Q: The target is heat-shock protein HslJ from Psychromonas sp. psych-6C06: MRTIKMKFASIALLSVSTLLFACSNEANNIAPLALKDIQKQWQLTSIDGKTLETESTLSIDEQAKASGNLGCNNFFGVVELDTNKVRIDKMGSTRKMCEPQVNDIEMSVSSTLSNWSEVSIKDQQLLLTGDKHTLTYSLK

The starting antibody Fv, numbered sequentially along its heavy (HC) and light (LC) chains, is: VH: QVQLVQSGAEVKKPGSSVKVSCKASGYTSTDYYINWVRQAPGQGLEWIGQIDLGDGNANYNAKFQGRVTITVDKSTTTAYMELSSLRSEDTAVYFCAGPDTPEEGTRKEYWGQGTTVTVSS VL: DIQMTQSPSSLSASVGDRVTITCKASQDIIKYLAWYQQKPGKAPKFLIYYADNPHWGVPDRFSGSGSGTDFTLTISSLQPEDFATYFCQQLWYGGLTFGQGTKLEIK

Folding the sequences together gives this model.
């Protein structure tokens, strides 16, 4: 009598605890990015899942300096990385006049880069998720 | 060090043209662009247009489209702004400005000394 | 074209005062805004880029702020050499237009 009741209680406790723990731990266990993981030359492939015809780039060097092209204008700044968030601080750009559709691309890219965004690397793609836009970069 | 040196003052009659030069020195690359800005007496600043020193592409304020031509001579690193069909209201000081040089955490901009263009009968 | 409206058109202030100058864009320009200082008889001087970044050599008393359509230039403690006309310029699209200017006179 005692061994059978203890067996059912042990099995139920183990099963429930293991399943809940496993799901919670896997969902919340994201390794932080190191600066070295993003110190590469990136090419923008999509904004909000839409592929681009306009060339736009992001290069991050060994001193955490950012540079590249927003779509028309060149930009520069300093990378700040905090846990799984990134921004380009002290961001500035050249002052070319651009075609209207390129201005929309530059607006989306510059606003995402100049503010804090969630950053991840998945399948050798750099994903930046900002308040309004998600940028996807591939290695150049 | 970067310098922008403009051509001298001009006195012109209505209906004629003026061509102002802006010689850039101290650049190590032609990936920059020159802006042209004017200021009528007692007035604010007005953007005229710009030119990429590398590829010669120019963009214009629509107000001046059809009357202004901006060009570059890459061999001398000299930009030119030509304004045609001059009117008295084109009397102004004309400035060249640039380049916007991308650098770490800063932007650098240089201005020419200005060229006074006077349009009078 | 994007219209740039500065306020005030002119002001007088004393040495040591905190001064604010505003610039409003007719549409969203993110942070594509520059500030310039122009002293009488001289070319404009680049002061602030990308709305809030001081240009090389600009004194610490100058700061910019804002995004979208509303921007501010602040001089935290006015000095005698700060009397000038101040211009904003939008760098987002079209004519790269300037504001009409704000003339700052020292009392």
């Amino acid at each position: 009598m005692r061994t059978i009741k203890m067996k059912f209680a042990s099995i139920a406790l183990l099963s429930v605890s293991t399943l809940l723990f496993a799901c919670s731990n896997e969902a919340n266990n994201i390794a932080p990015l190191a600066l070295k993981d993003i110190q590469k030359q990136w090419q923008l492939t999509s904004i909000d899942g839409k592929t681009l015809e306009t060339e736009s780039t992001l290069s991050i060097d060994e001193q955490a300096k950012a540079s590249g092209n927003l779509g028309c204008n060149n930009f520069f700044g300093v990378v700040e990385l905090d846990t799984n968030k990134v921004r380009i601080d002290k961001m500035g750009s050249t002052r070319k006049m651009c075609e209207p559709q390129v201005n929309d691309i530059e607006m989306s890219v510059s606003s995402t880069l100049s503010n804090w965004s969630e950053v991840s690397i998945k399948d050798q793609q750099l994903l930046l998720t900002g308040d309004k836009h998600t940028l996807t970069y591939s290695l150049k | 060090q970067v310098q922008l040196v403009q051509s001298g003052a001009e006195v012109k009659k209505p209906g004629s043209s003026v061509k102002v030069s802006c010689k850039a020195s101290g650049y190590t690359s032609t990936d920059y662009y020159i802006n042209w800005v004017r200021q009528a007496p007692g007035q604010g600043l007005e953007w005229i247009g710009q030119i990429d020193l590398g590829d010669g592409n120019a963009n214009y304020n629509a107000k001046f489209q059809g009357r202004v031509t901006i060009t570059v001579d890459k061999s001398t690193t000299t930009a030119y702004m030509e304004l045609s069909s001059l009117r008295s209201e084109d009397t102004a000081v004309y400035f060249c400005a640039g380049p916007d040089t991308p650098e770490e955490g800063t932007r650098k901009e240089y201005w020419g000394q200005g060229t006074t263009v006077t349009v009078s009968s | 074209d994007i219209q740039m409206t500065q306020s005030p058109s002119s002001l007088s202030a004393s040495v040591g005062d905190r001064v604010t100058i505003t610039c409003k864009a007719s549409q969203d320009i993110i942070k594509y805004l520059a500030w310039y200082q122009q002293k009488p008889g001289k070319a404009p001087k680049f002061l602030i880029y990308y709305a809030d970044n001081p240009h090389w050599g600009v004194p610490d008393r100058f700061s910019g702020s804002g995004s979208g359509t509303d921007f501010t230039l602040t001089i935290s403690s006015l000095q005698p050499e700060d009397f000038a006309t101040y211009f904003c310029q939008q760098l987002w699209y079209g004519g790269l237009t300037f504001g009409q200017g704000t003339k700052l006179e020292i009392k």

A: All structures and effects here are predicted, and none is measured.

Q: What comes of leucine in place of HC Thr106, which has no steady contact, and asparagine in place of LC Leu96, which grazes target Arg95?

A: The prediction is essentially unchanged, so the starting design remains the template. No reliable pose emerges to interpret.

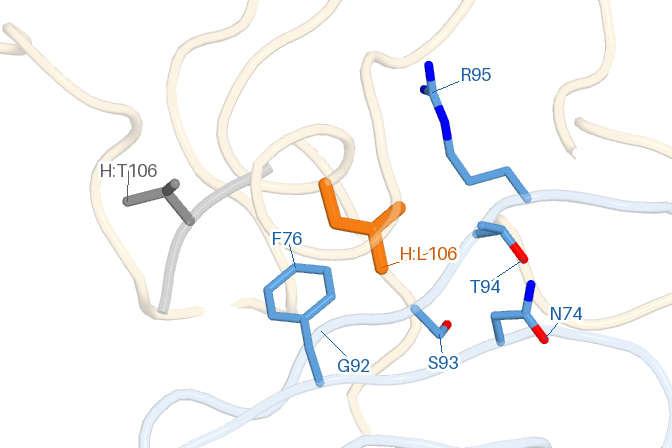
Leucine in place of HC Thr106, overlaid on the template's pose near target Phe76 and Arg95, with old side chains gray, new ones orange and target residues blue. Here and below, any dashes link polar atoms that lie close in one sampled model; a bond that most other predictions lack is treated as absent in the text.

Q: And leucine in place of LC Asn53, which brushes target Lys90, with threonine in place of LC Leu96?

A: That is a predicted loss. The pose is uncertain, and neither mutation can be singled out.

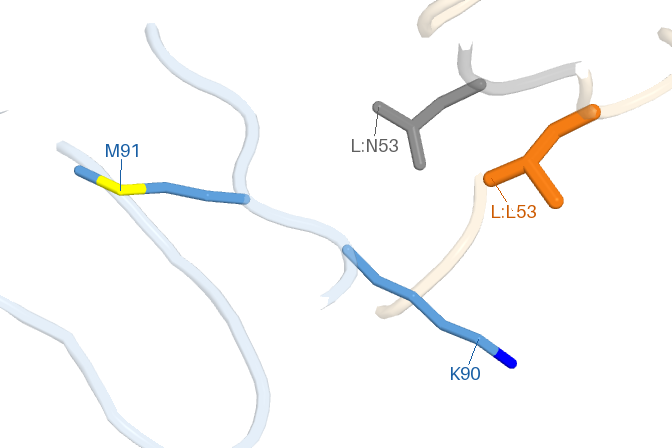
Leucine in place of LC Asn53, near target Lys90 and Met91.

Q: LC Tyr49 rests against target Gly92. What about arginine in its place?

A: It is predicted to destabilize the complex. No dependable pose results, but a flat ring probably covers glycine's exposed backbone better than a flexible, charged chain does.

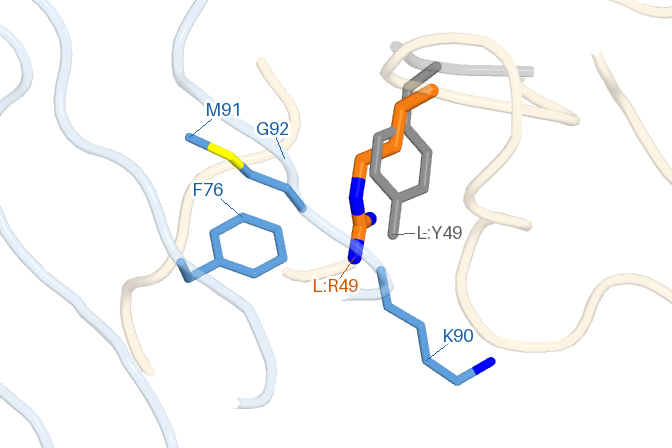
Arginine in place of LC Tyr49, near target Phe76, Met91 and Gly92.

Q: HC Gln50 hydrogen-bonds to the backbone of target Arg95 and Met97 and touches Lys96. Suppose leucine takes its place, with serine in place of HC Asp52 and tyrosine in place of HC Glu103, neither a steady contact?

A: This mutant comes out behind in the prediction. Its pose is unclear, though leucine's inability to form those bonds may contribute.

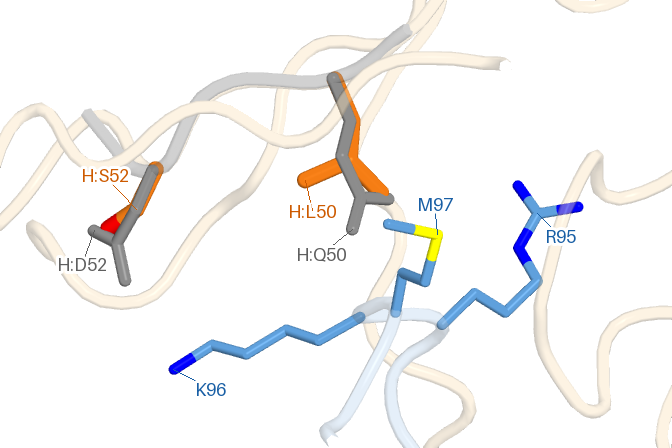
Leucine in place of HC Gln50 and serine in place of HC Asp52, overlaid on the template's pose near target Arg95 to Met97.

Q: How about phenylalanine in place of HC Asp100, which lacks a steady partner, and glycine in place of HC Pro102, which lies against target Phe76?

A: The pair brings a predicted loss, with no trustworthy pose. Glycine may loosen the loop while removing nonpolar surface.

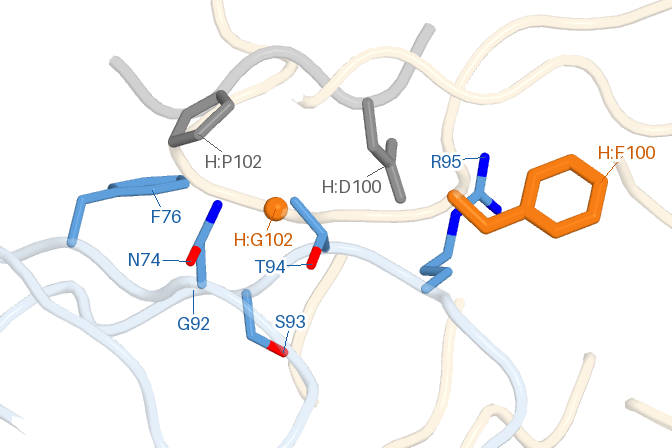
Phenylalanine and glycine in place of HC Asp100 and Pro102, overlaid on the template's pose near target Phe76 and Thr94.

Q: HC Glu109 pairs with target Arg95, LC Ile30 touches target Met107, and LC Tyr50 skims target Met91, Ser110 and Ser114. What if serine, valine and lysine take their respective places?

A: They are predicted to destabilize the complex. Serine cannot keep the salt bridge, but without a settled pose the cause stays open.

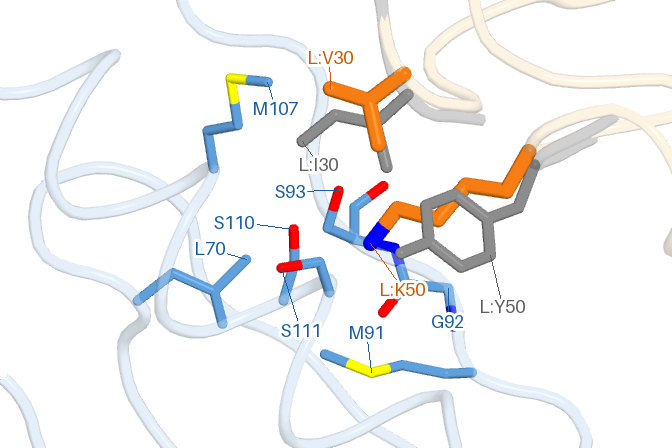
Lysine and valine in place of LC Tyr50 and Ile30, overlaid on the template's pose near target Met91, Met107 and Ser110.

Q: What does phenylalanine in place of LC Leu96 do to that faint contact with target Arg95?

A: It gives a predicted gain, and this mutant becomes the template. The ring packs against target Arg95, Lys96 and Met97, probably filling space that leucine, asparagine and threonine are too small to fill.

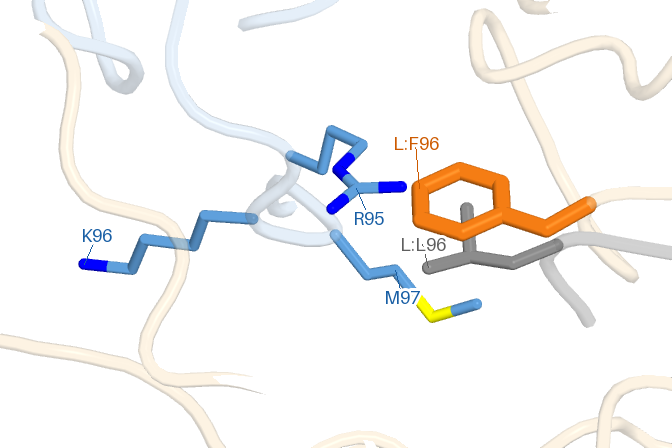
Phenylalanine in place of LC Leu96, near target Arg95, Lys96 and Met97.

Q: HC Thr101 has no steady contact. HC Arg107 touches target Phe76, bonds to Ser93's backbone and sits near Arg95, while LC Tyr32 bonds to target Ser110. What about isoleucine, leucine and phenylalanine in their respective places?

A: The mutant comes out far ahead in the prediction and is the new template. HC Leu107 keeps the Phe76 contact, LC Phe32 still packs against Ser110, and HC Ile101 just reaches target Thr94. Removing a positive charge near Arg95 plausibly helps, though no mutation is isolated.

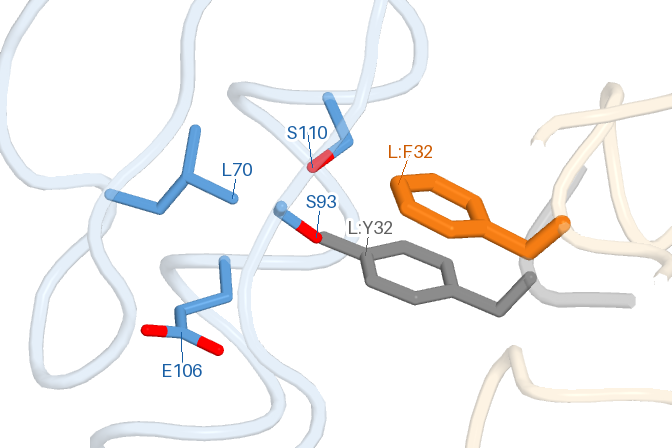
Phenylalanine in place of LC Tyr32, near target Leu70, Glu106 and Ser110.

Q: Consider leucine in place of HC Gln50, which holds target Arg95 to Met97, threonine in place of HC Leu107, against target Phe76, and isoleucine in place of LC Asn53, now bonded to target Lys90's backbone.

A: The predicted loss is large. The pose is unresolved, but two side chains lose their hydrogen-bonding groups and the third offers Phe76 less nonpolar surface.

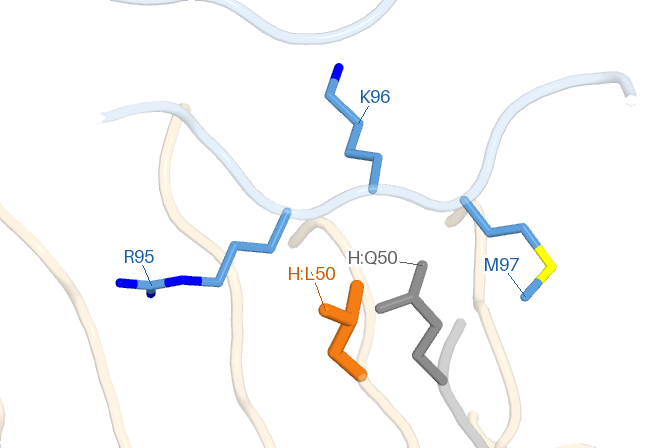
Leucine in place of HC Gln50, near target Arg95, Lys96 and Met97.

Q: And threonine in place of that same LC Asn53, with aspartate in place of HC Gly54, which has no steady contact?

A: These are predicted to stabilize the complex, and both enter the template. LC Thr53 packs against target Lys90 without the backbone bond, and HC Asp54 finds no partner. The benefit may be indirect: LC Lys31 gains a salt bridge to target Asp89, and LC Phe32 and Tyr49 reach target Met91.

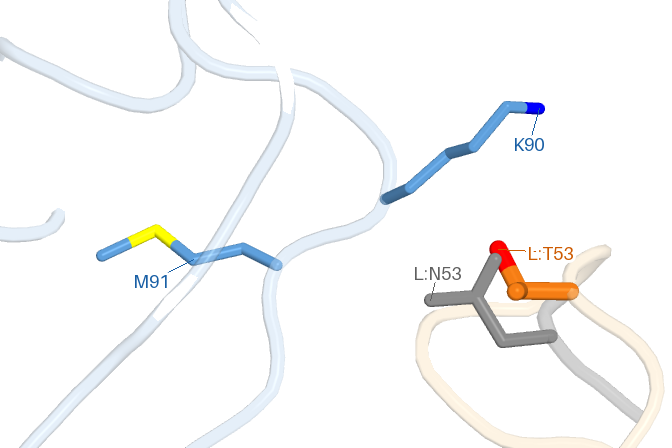
Threonine in place of LC Asn53, near target Lys90 and Met91.

Q: LC Tyr50 now covers target Asp89 to Met91 and bonds to Ser114. What about glutamine in its place, with histidine in place of HC Asp100, which grazes target Thr94?

A: The mutant falls far behind in the prediction. The pose shifts, with LC Gln50 bonding to target Ser110 and HC His100 holding nothing steadily. One hydrogen bond probably cannot replace the ring's broad packing.

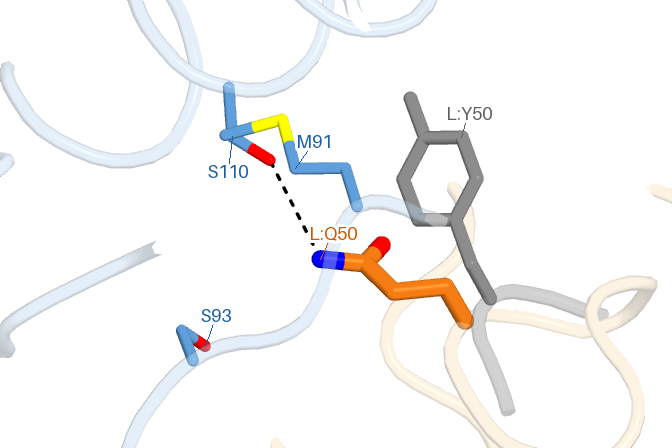
Glutamine in place of LC Tyr50, near target Met91 and Ser110, with the template overlaid on the new pose.

Q: What about glutamate in place of HC Asp52, now paired with target Lys96, and arginine in place of LC Thr53, beside target Lys90?

A: Together they are predicted to destabilize the complex greatly. Glutamate keeps the salt bridge, but arginine bonds to target Ser110 and Ser114 in a shifted pose. A long, positive side chain may fit poorly beside Lys90.

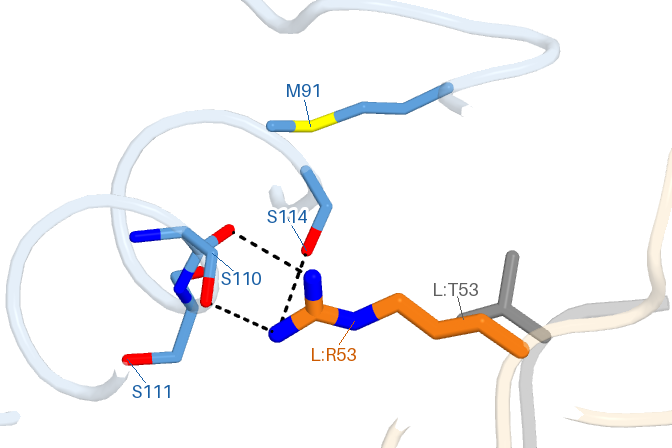
Arginine in place of LC Thr53, near target Ser110 and Ser114, with the template overlaid on the new pose.

Q: And aspartate in place of LC Tyr50, over target Asp89 to Met91, with tryptophan in place of LC Leu91, whose backbone bonds to target Arg95?

A: A large predicted loss follows. The pose moves, aspartate only skims target Met91 to Ser93, and tryptophan packs against Arg95. Losing the tyrosine ring again seems costly, although tryptophan's bulk may share responsibility.

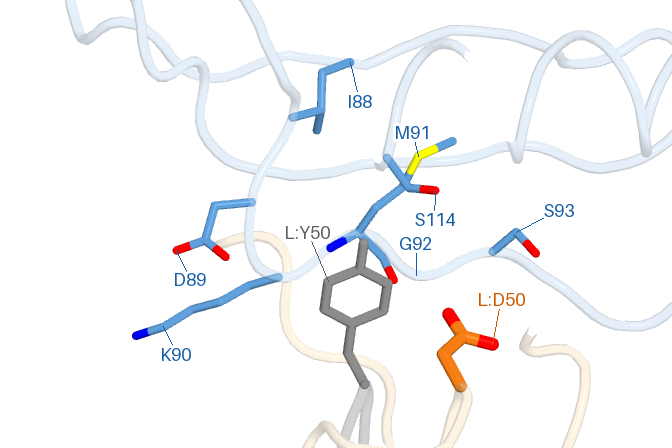
Aspartate in place of LC Tyr50, near target Asp89 to Ser93 and Ser114.

Q: HC Pro102 touches target Phe76 and Thr94. LC Tyr93 bonds to target Arg95 and Glu106 and packs against Asn103, Glu106 and Met107. What if tyrosine and isoleucine take their respective places?

A: The prediction puts this mutant far behind. HC Tyr102 retains only Phe76 and LC Ile93 only Met107, so reduced coverage is a likely cause.

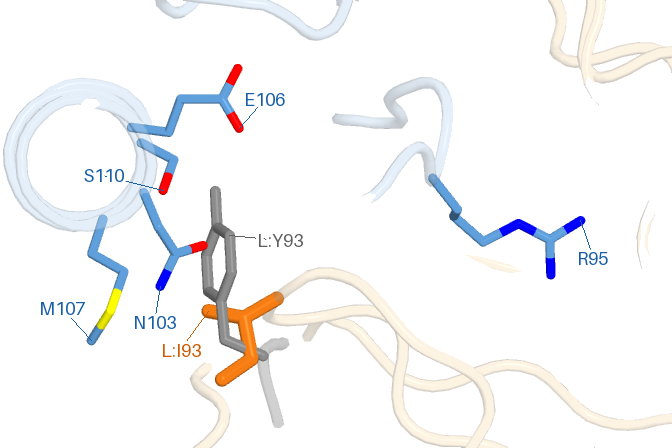
Isoleucine in place of LC Tyr93, near target Asn103, Glu106 and Met107.

Q: What about arginine in place of that LC Tyr93, on its own?

A: The predicted loss is large. Arginine forms a salt bridge with target Asp104, but the pose shifts and tyrosine's contacts disappear. This suggests the helix favors a ring lying against it.

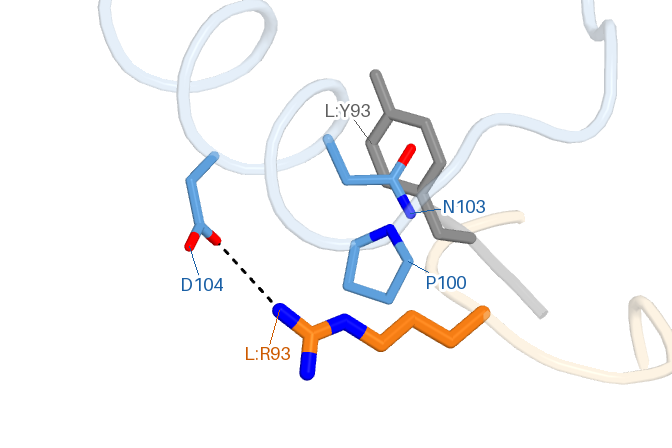
Arginine in place of LC Tyr93, near target Asn103 and Asp104, with the template overlaid on the new pose.

Q: What of serine in place of HC Thr30 and proline in place of LC Gly95, neither a steady contact?

A: They yield a predicted gain and are kept. Neither new residue engages the target, while HC Ile101 takes over target Phe76 and Thr94 from HC Pro102. Proline may stiffen its loop, but the contacts leave the gain unexplained.

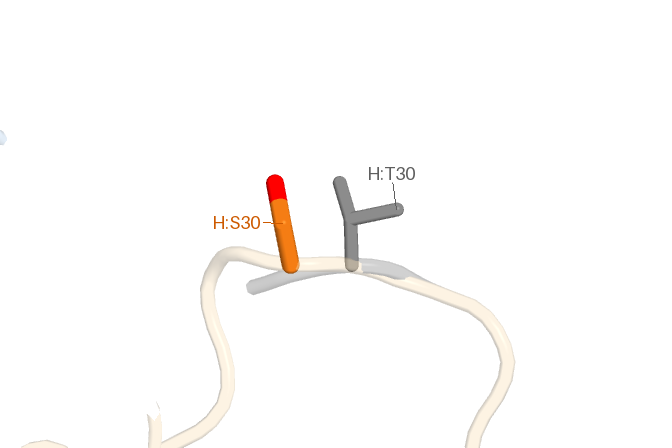
Serine in place of HC Thr30, with no target residue close enough to draw.

Q: Which design is best overall?

A: This last template, far ahead of the start in the prediction: VH: QVQLVQSGAEVKKPGSSVKVSCKASGYTSSDYYINWVRQAPGQGLEWIGQIDLDDGNANYNAKFQGRVTITVDKSTTTAYMELSSLRSEDTAVYFCAGPDIPEEGTLKEYWGQGTTVTVSS VL: DIQMTQSPSSLSASVGDRVTITCKASQDIIKFLAWYQQKPGKAPKFLIYYADTPHWGVPDRFSGSGSGTDFTLTISSLQPEDFATYFCQQLWYGPFTFGQGTKLEIK

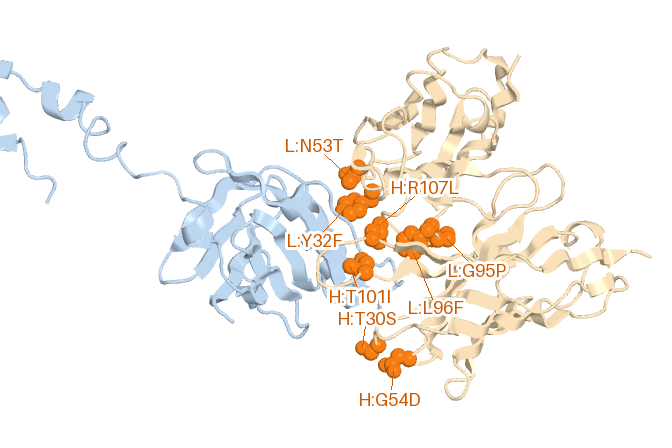
The final complex, with the target pale blue, the binder pale orange and mutated side chains as orange spheres.

Q: What does this target want from a binder?

A: The predictions favor gripping the target's Lys90 to Met97 loop with aromatic rings at LC 32, 49, 50 and 96, plus backbone hydrogen bonds from HC Tyr33, Gln50 and Asn59. Nonpolar HC Ile101 and Leu107 suit target Phe76, while LC Trp92 and Tyr93 cover the helix around target Met107. Compact LC Thr53 fits beside target Lys90, HC Asp31 and Asp52 complement target Lys96, and LC Lys31 complements target Asp89.

They disfavor arginine in place of LC Tyr49 or Tyr93. Less certainly, since these mutations come in combinations, they argue against replacing LC Tyr50 or HC Gln50, and against positive side chains near target Lys90 or Arg95.